# Refining a nanobody interface with PulS

The starting design is a 120-residue nanobody set against a largely helical surface of PulS, a pullulanase secretion protein from Enterobacterales. All structures and binding outcomes here are computed, not measured.

Target sequence: MRGLMLLTAVVPLMLVGCQQATTPVTPLTQASQAHQIASLIAGTRYLKNQCAYPGLPADGQIELAAYKAADRRGWQLTSGVAERSEQLYQQLLHDATPQAIQCQEFRQLLQPFITTLPKA

Starting nanobody: QLQLVESGGGLVQAGGSMRLSCAASGTGDILSIGWHRQAPGKQRELVARIILAFPKYDDSVKGRFTISRDNTKNTVYLQMNSLKVEDTAVYYCAAKADPKNDPYSTKSYWGQGTQVTVSS

Modelled complex:
Amino acid sequence: MRGLMLLTAVVPLMLVGCQQATTPVTPLTQASQAHQIASLIAGTRYLKNQCAYPGLPADGQIELAAYKAADRRGWQLTSGVAERSEQLYQQLLHDATPQAIQCQEFRQLLQPFITTLPKA
Amino acid sequence: QLQLVESGGGLVQAGGSMRLSCAASGTGDILSIGWHRQAPGKQRELVARIILAFPKYDDSVKGRFTISRDNTKNTVYLQMNSLKVEDTAVYYCAAKADPKNDPYSTKSYWGQGTQVTVSS
């Protein structure tokens, strides 16, 4: 009857951390908004493909969920977000950070977004 | 080529605050950017970084330090609060970025360092 008001598990970092604005900041530029959405896509693809994180859906579903996150915030994304996400993904593949460490970090950092994804 | 210039260091009393700045100039898409420090006689260690759009902190500074990025100025800040004598070190800005002529290769770039001295 009143369970809908108790979704506290969603709060800790999602609204505050997803914008990279956990402190008082100026409104994000459109370029920064696009970068955040491209980062969600690229990081989640990395978890799926390099970290074998179970249950993540196809790339198109990851992209759709990221675009929905932007829409919920009133962000109007440029047309280049998908290309930017591929570029960031390739940068991650060539990053020298050990894969095990990178996977551990992204599992934690991306948890709020992952919970919004459909299961594969 | 990417160039990184730190500023904002100096002398501060324990319990005080200080903000470091790192201005990035040149070409290349930045995958991550942040701060390392090296205390006398110790190895250089990570303090905080933003990878993609996600901030990450060393455990020793969580809750005291905040990293942020101003994309309009291509500048990264480290706000350091509740400073301890143990925070005394040379602080280096560091970034991983793709050079313009090799979009699939990520390289590391380092600033010259700025001294932070915390007196008791």
């Amino acid at each position: 009857m009143r369970g809908l008001m108790l979704l506290t598990a969603v709060v800790p970092l999602m609204l505050v951390g997803c914008q990279q604005a956990t402190t008082p900041v100026t409104p994000l530029t459109q370029a920064s908004q696009a970068h955040q959405i491209a980062s969600l896509i690229a990081g989640t693809r990395y978890l799926k493909n390099q970290c074998a994180y179970p249950g993540l859906p196809a790339d198109g579903q990851i992209e759709l969920a990221a675009y929905k996150a932007a829409d919920r915030r009133g962000w109007q994304l440029t047309s280049g977000v998908a290309e930017r996400s591929e570029q960031l993904y390739q940068q991650l593949l060539h990053d020298a950070t050990p894969q095990a460490i990178q996977c551990q970090e992204f599992r934690q950092l991306l948890q709020p977004f992952i919970t919004t994804l459909p299961k594969a | 080529q990417l160039q990184l210039v730190e500023s904002g260091g100096g002398l501060v009393q324990a319990g005080g605050s200080m903000r470091l700045s790192c201005a990035a100039s040149g070409t290349g898409d930045i995958l991550s950017i942040g701060w390392h420090r090296q205390a006398p006689g110790k190895q250089r260690e990570l303090v905080a970084r933003i990878i993609l759009a996600f901030p990450k902190y060393d455990d020793s500074v969580k809750g005291r330090f905040t990293i942020s990025r101003d994309n309009t100025k291509n500048t990264v800040y480290l706000q350091m609060n509740s400073l301890k004598v143990e925070d005394t070190a040379v602080y280096y800005c560091a970034a991983k970025a793709d050079p313009k002529n090799d979009p699939y290769s990520t390289k590391s770039y380092w600033g010259q360092g700025t001294q932070v001295t915390v007196s008791s």

Residues are numbered sequentially along each chain, not by an antibody scheme. The nanobody's CDR2 loop lays I51, L52, A53 and F54 across a target patch that includes L40, L88, L92, F106, L109 and L110. Nearby, L31 of CDR1 rests against target Q91, L92 and D95, and Y104 of CDR3 against target H94. Binder D29, K56 and K96 form salt bridges with target R84, E105 and D95, respectively.

Each step mutates the binder and is compared with the reference, the best design so far.

## Step 1: L52F

L52F is predicted to diminish binding greatly. L52 fits among target S39, L88, L92 and F106, while its backbone hydrogen-bonds to target H35. With phenylalanine, the nanobody cannot be placed reliably, suggesting that the ring is too bulky for this site despite being hydrophobic.

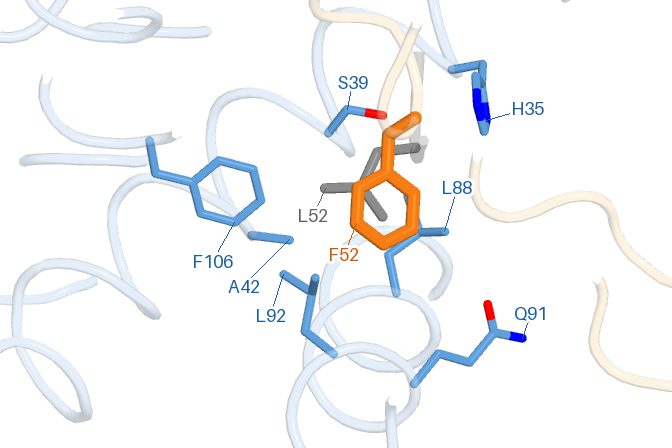
L52F among target H35, S39, L88, L92 and F106, with the old side chain gray, the new one orange and target residues blue. The close-ups each come from a single predicted structure, whose polar contacts are dashed; only those that persist from model to model count as bonds in the text.

## Step 2: L31I

With L31I, predicted binding is sharply diminished. Leucine lies against target Q91, L92 and D95, whereas its isomer yields no dependable pose. Moving the branch closer to the backbone may cost packing that the starting design cannot spare.

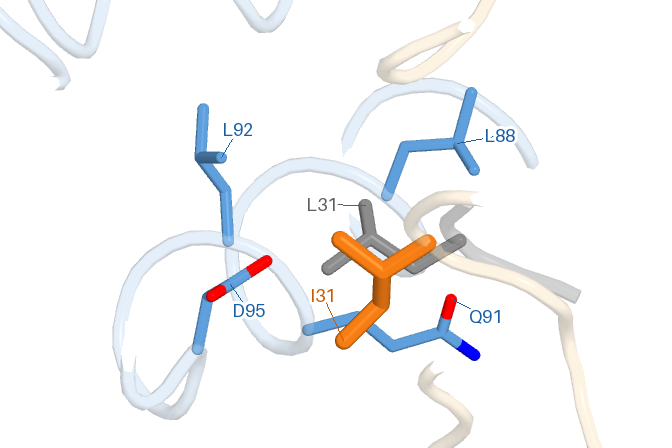
L31I beside target L88, Q91, L92 and D95.

## Step 3: Y104W

Y104W is predicted to diminish binding. The CDR3 tyrosine leans on target H94. Tryptophan offers a larger aromatic surface, but the variant's placement is uncertain, so its contacts cannot explain the loss.

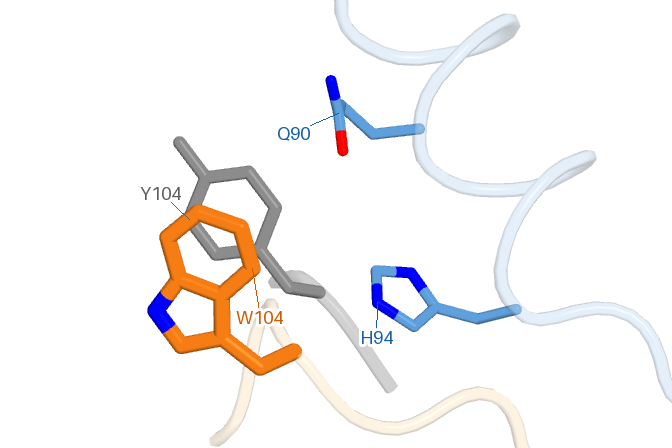
Y104W laid onto the reference pose near target Q90 and H94.

## Step 4: K56P

The mutation K56P diminishes predicted binding. It removes a CDR2 salt bridge to target E105, and no clear binding mode remains. The lost charge is a likely cause, although proline also restricts the backbone.

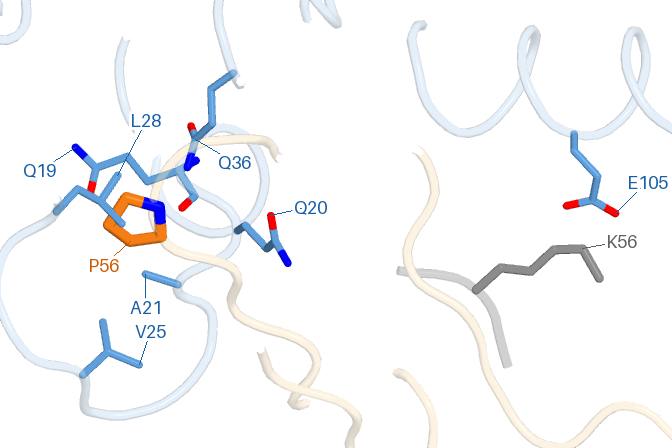
K56P overlaid on the reference pose, with target residues including L28, Q36 and E105.

## Step 5: L31H

L31H is expected to diminish binding greatly. Leucine's packing against target Q91, L92 and D95 gives way to an unresolved pose. A flat, polar imidazole is probably a poor substitute beside the target's hydrophobic L92.

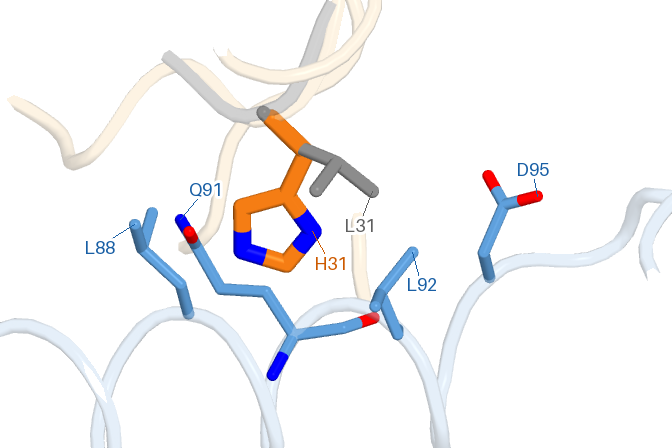
L31H superimposed on the reference pose beside target L88, Q91, L92 and D95.

## Step 6: K56D

Predicted binding is strongly diminished by K56D. Where lysine pairs with target E105, aspartate would bring two negative charges together, and the model finds no convincing arrangement. Repulsion may explain why reversing the charge costs more than removing it in step 4.

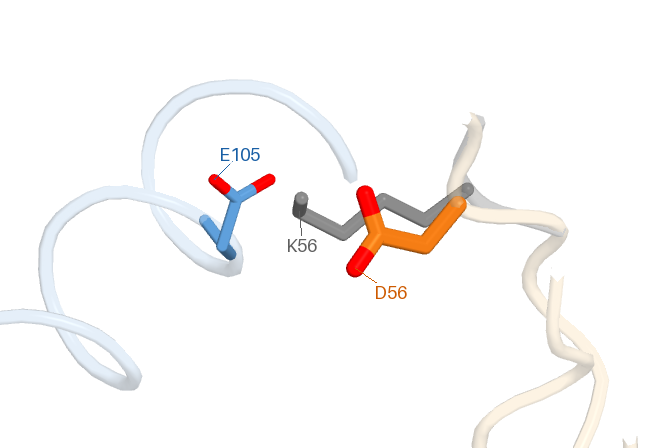
K56D laid onto the reference pose near target E105.

## Step 7: I51L/P55L/Y104L

Together, I51L/P55L/Y104L are predicted to diminish binding severely. In the reference, I51 contacts target F106, P55 grazes target L109 and Y104 meets target H94. The variant has no trustworthy pose, and the loss cannot be assigned to any one leucine.

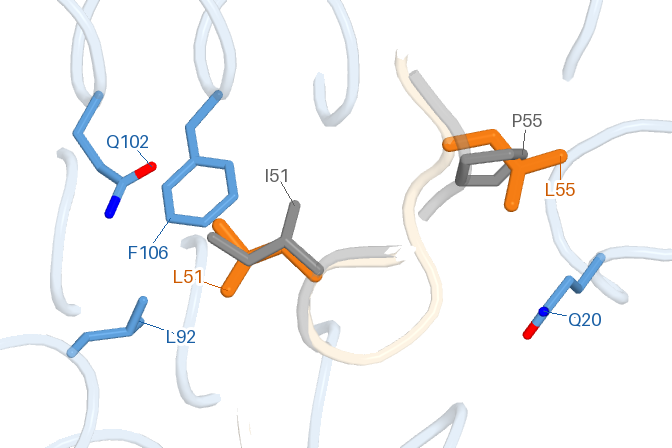
I51L and P55L overlaid on the reference pose, with target Q20, L92, Q102 and F106.

## Step 8: A53N

A53N greatly diminishes computed binding. Alanine sits against target Q36, with its backbone hydrogen-bonded to target S39. Asparagine leaves the pose in doubt, perhaps because such a close approach allows little room for a larger side chain.

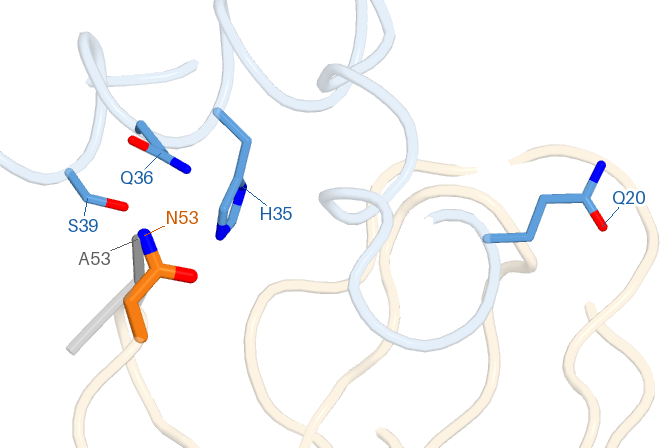
A53N with target Q20, H35, Q36 and S39.

## Step 9: I51V/A53G/D98S

The combination I51V/A53G/D98S is predicted to diminish binding sharply. It trims the side chains that meet target F106 and Q36 and replaces a CDR3 aspartate that brushes target Q91. No reliable complex emerges. Reduced CDR2 packing and glycine's flexibility are plausible causes, but the three effects are not separated.

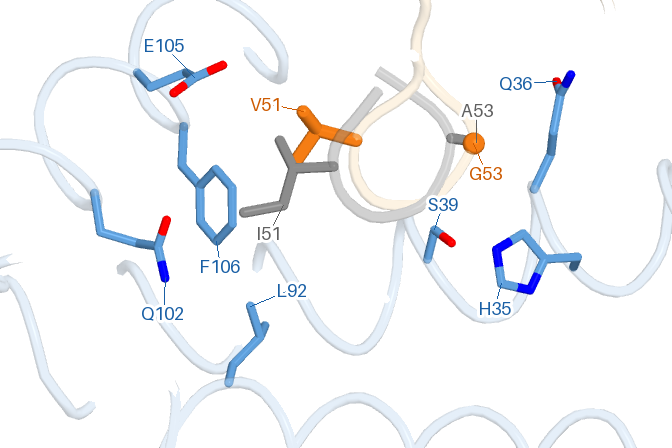
I51V and A53G among target residues including H35, Q36, S39 and F106.

## Step 10: L31V

L31V is predicted to diminish binding by a wide margin. The nanobody again lacks a well-defined placement, possibly because valine is too short to reproduce leucine's contacts with target Q91, L92 and D95. The starting design remains the reference.

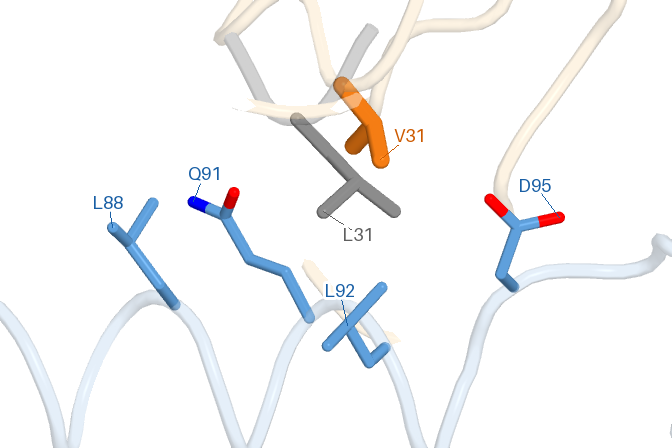
L31V beside target L88, Q91, L92 and D95.

## Step 11: T106V

T106V is predicted to boost binding greatly. In CDR3, threonine only skims target H94, whereas valine packs against both Q91 and H94. Binder P103 also gains contacts with target Q90 and Q91.

The two side chains have nearly the same shape, with a methyl replacing a hydroxyl. Burying the methyl carries less of a desolvation penalty, which may let the loop settle against the target helix. T106V is carried forward.

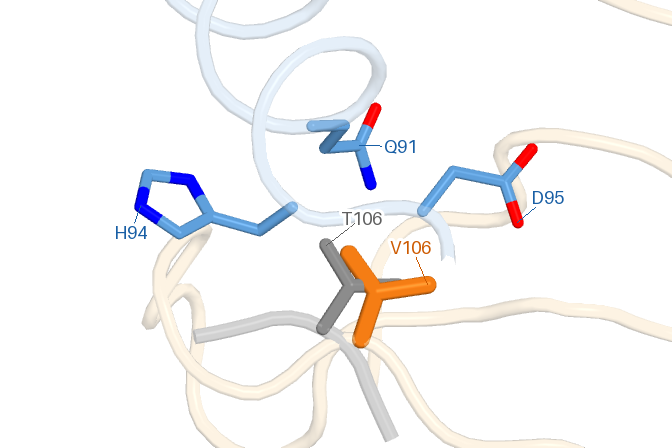
T106V next to target Q91, H94 and D95.

## Step 12: P55V

P55V boosts predicted binding and joins the reference. Both side chains make only glancing contact with target L109. Elsewhere, binder A53 gains packing against target H35, while binder N71 loses a hydrogen bond to target S32. The benefit may be indirect, with removal of the proline ring letting CDR2 adjust.

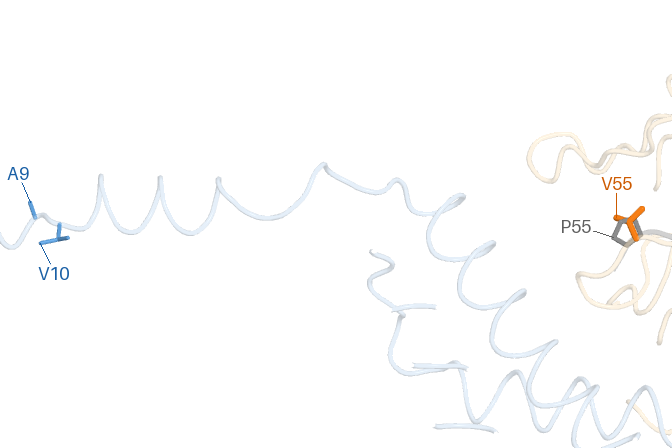
P55V shown with target A9 and V10.

## Step 13: I51D

With I51D, modelled binding is greatly diminished. Isoleucine supplies a nonpolar partner for target F106, while the aspartate variant cannot be positioned with confidence. Burying a carboxylate against that ring is probably costly.

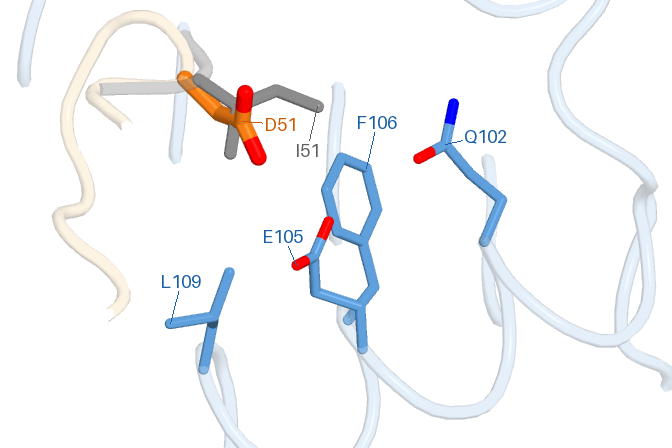
I51D laid onto the reference pose near target Q102, E105, F106 and L109.

## Step 14: R49A

R49A is expected to diminish binding severely. In the current reference, R49 of CDR2 forms a salt bridge with target E105. Alanine has neither the charge nor the reach, and the pose becomes uncertain, suggesting that the arginine helps anchor the loop.

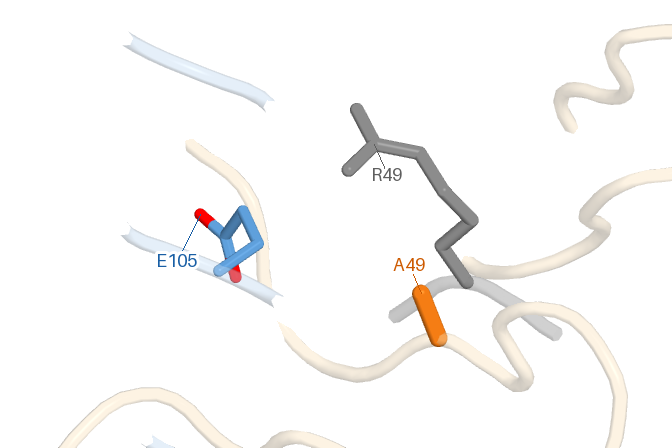
R49A near target E105.

## Step 15: A53F

A53F strongly diminishes predicted binding. Phenylalanine contacts target Q36, S39 and L40 but gives up alanine's packing against H35 and its backbone hydrogen bond to S39. Binder L52 also loses target L92, and binder F54 loses target S39. The ring appears to make its contacts at its neighbours' expense.

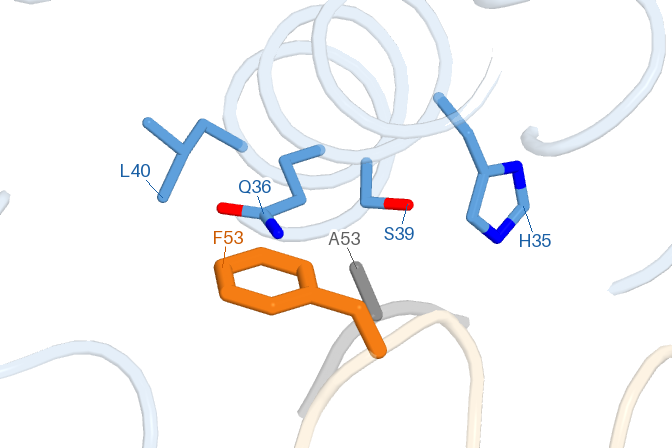
A53F among target H35, Q36, S39 and L40.

## Step 16: D98S/Y104R/S105V

D98S/Y104R/S105V is predicted to boost binding, and all three mutations are carried forward. S98 keeps the hydrogen bond that aspartate now makes to target Q91 and adds packing there. R104 rests against target H94, as tyrosine does, while position 105 makes no consistent contact before or after. Binder P103 gains target Q87. CDR3 seems to fit more closely, though no single mutation can take the credit.

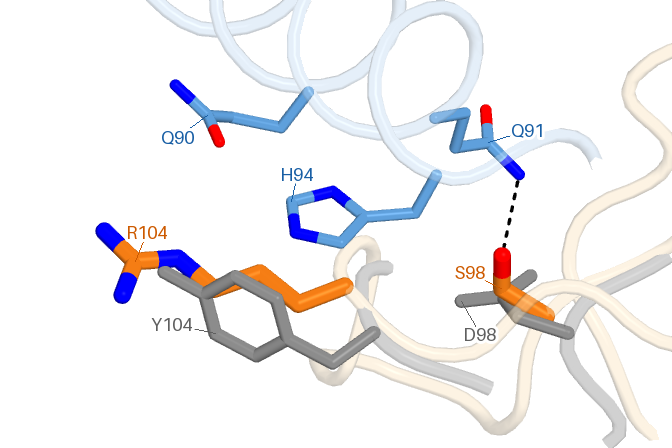
Y104R and D98S with target Q90, Q91 and H94.

## Step 17: L31T/L52F/R104D

Predicted binding is greatly diminished by L31T/L52F/R104D. T31 keeps target Q91 but loses L92 and D95. F52 retains leucine's packing partners without the backbone hydrogen bond to target H35, and D104 scarcely reaches target H94.

The pose shifts, and binder S98 loses its hydrogen bond to target Q91. Binder D29 and K56 rearrange their polar contacts, gaining salt bridges to target R84 and E105, which apparently do not compensate. The individual mutations are not separated here, although L52F alone is damaging in step 1.

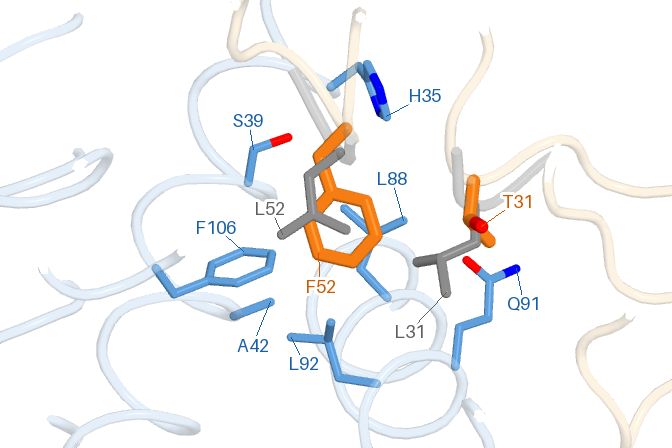
L52F and L31T among target residues including H35, Q91, L92 and F106.

## Step 18: N101H

N101H leaves predicted binding essentially unchanged. Neither residue at this CDR3 position holds a steady contact with the target, which is consistent with a neutral result. The reference keeps asparagine.

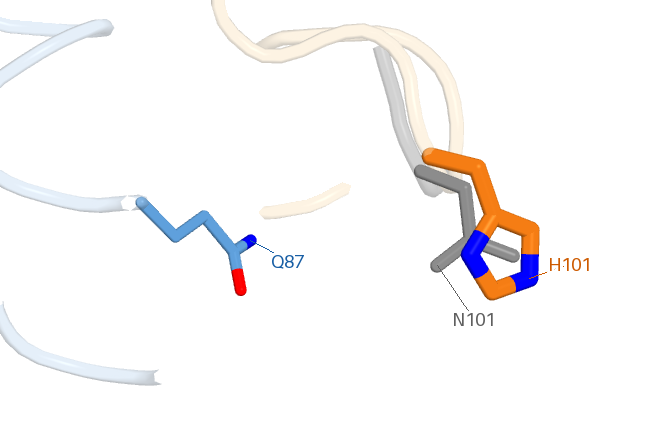
N101H shown with target Q87.

## Step 19: L31I

In the current reference, L31I is predicted to leave binding about the same. The pose shifts, and isoleucine keeps target Q91 and L92 while losing D95. The contrast with step 2 suggests that the mutations adopted since then help the interface absorb an imperfect fit. Leucine is retained.

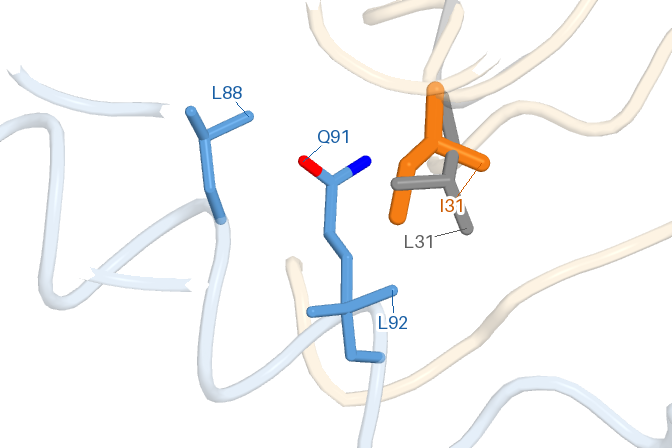
L31I with the reference binder laid onto the new pose, beside target L88, Q91 and L92.

## The final design

The best design carries P55V/D98S/Y104R/S105V/T106V. Together these mutations are predicted to boost binding greatly over the start, and the interface is modelled with confidence.

Final sequence: QLQLVESGGGLVQAGGSMRLSCAASGTGDILSIGWHRQAPGKQRELVARIILAFVKYDDSVKGRFTISRDNTKNTVYLQMNSLKVEDTAVYYCAAKASPKNDPRVVKSYWGQGTQVTVSS

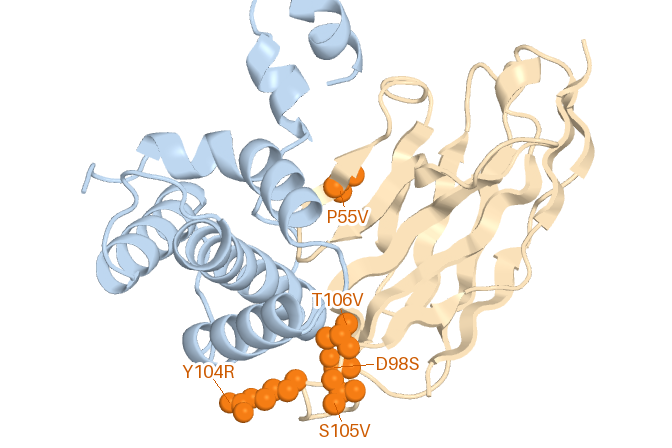
The final complex, with PulS pale blue, the nanobody pale orange and side chains that differ from the start as orange spheres.

## What PulS wants from a binder

The predictions favor a closely fitted hydrophobic CDR2: I51 against target F106, L52 among target L88, L92 and F106, and F54 against target L40, L109 and L110. Alanine suits position 53, where the backbone bonds to target S39, and valine is preferred to proline at 55. In CDR1, leucine is the most dependable choice at 31, with isoleucine tolerated only in the improved background.

Positive side chains complement the target's acids, with binder R49 meeting E105 and binder K96 meeting D95. Lysine is also favored at 56, where it finally hydrogen-bonds to target Q108. F54 and K96 are never mutated, so their roles rest on contacts alone.

Along target Q87 to D95, the predictions favor close CDR3 packing. A small nonpolar valine at 106 gives the largest gain, with P103, S98 and R104 lining the same surface.

The changes to avoid are extra bulk at binder positions 52 and 53, histidine or a shorter side chain at 31, tryptophan at 104, negative charge at 51 or 56, and loss of the basic side chain at 49 or 56.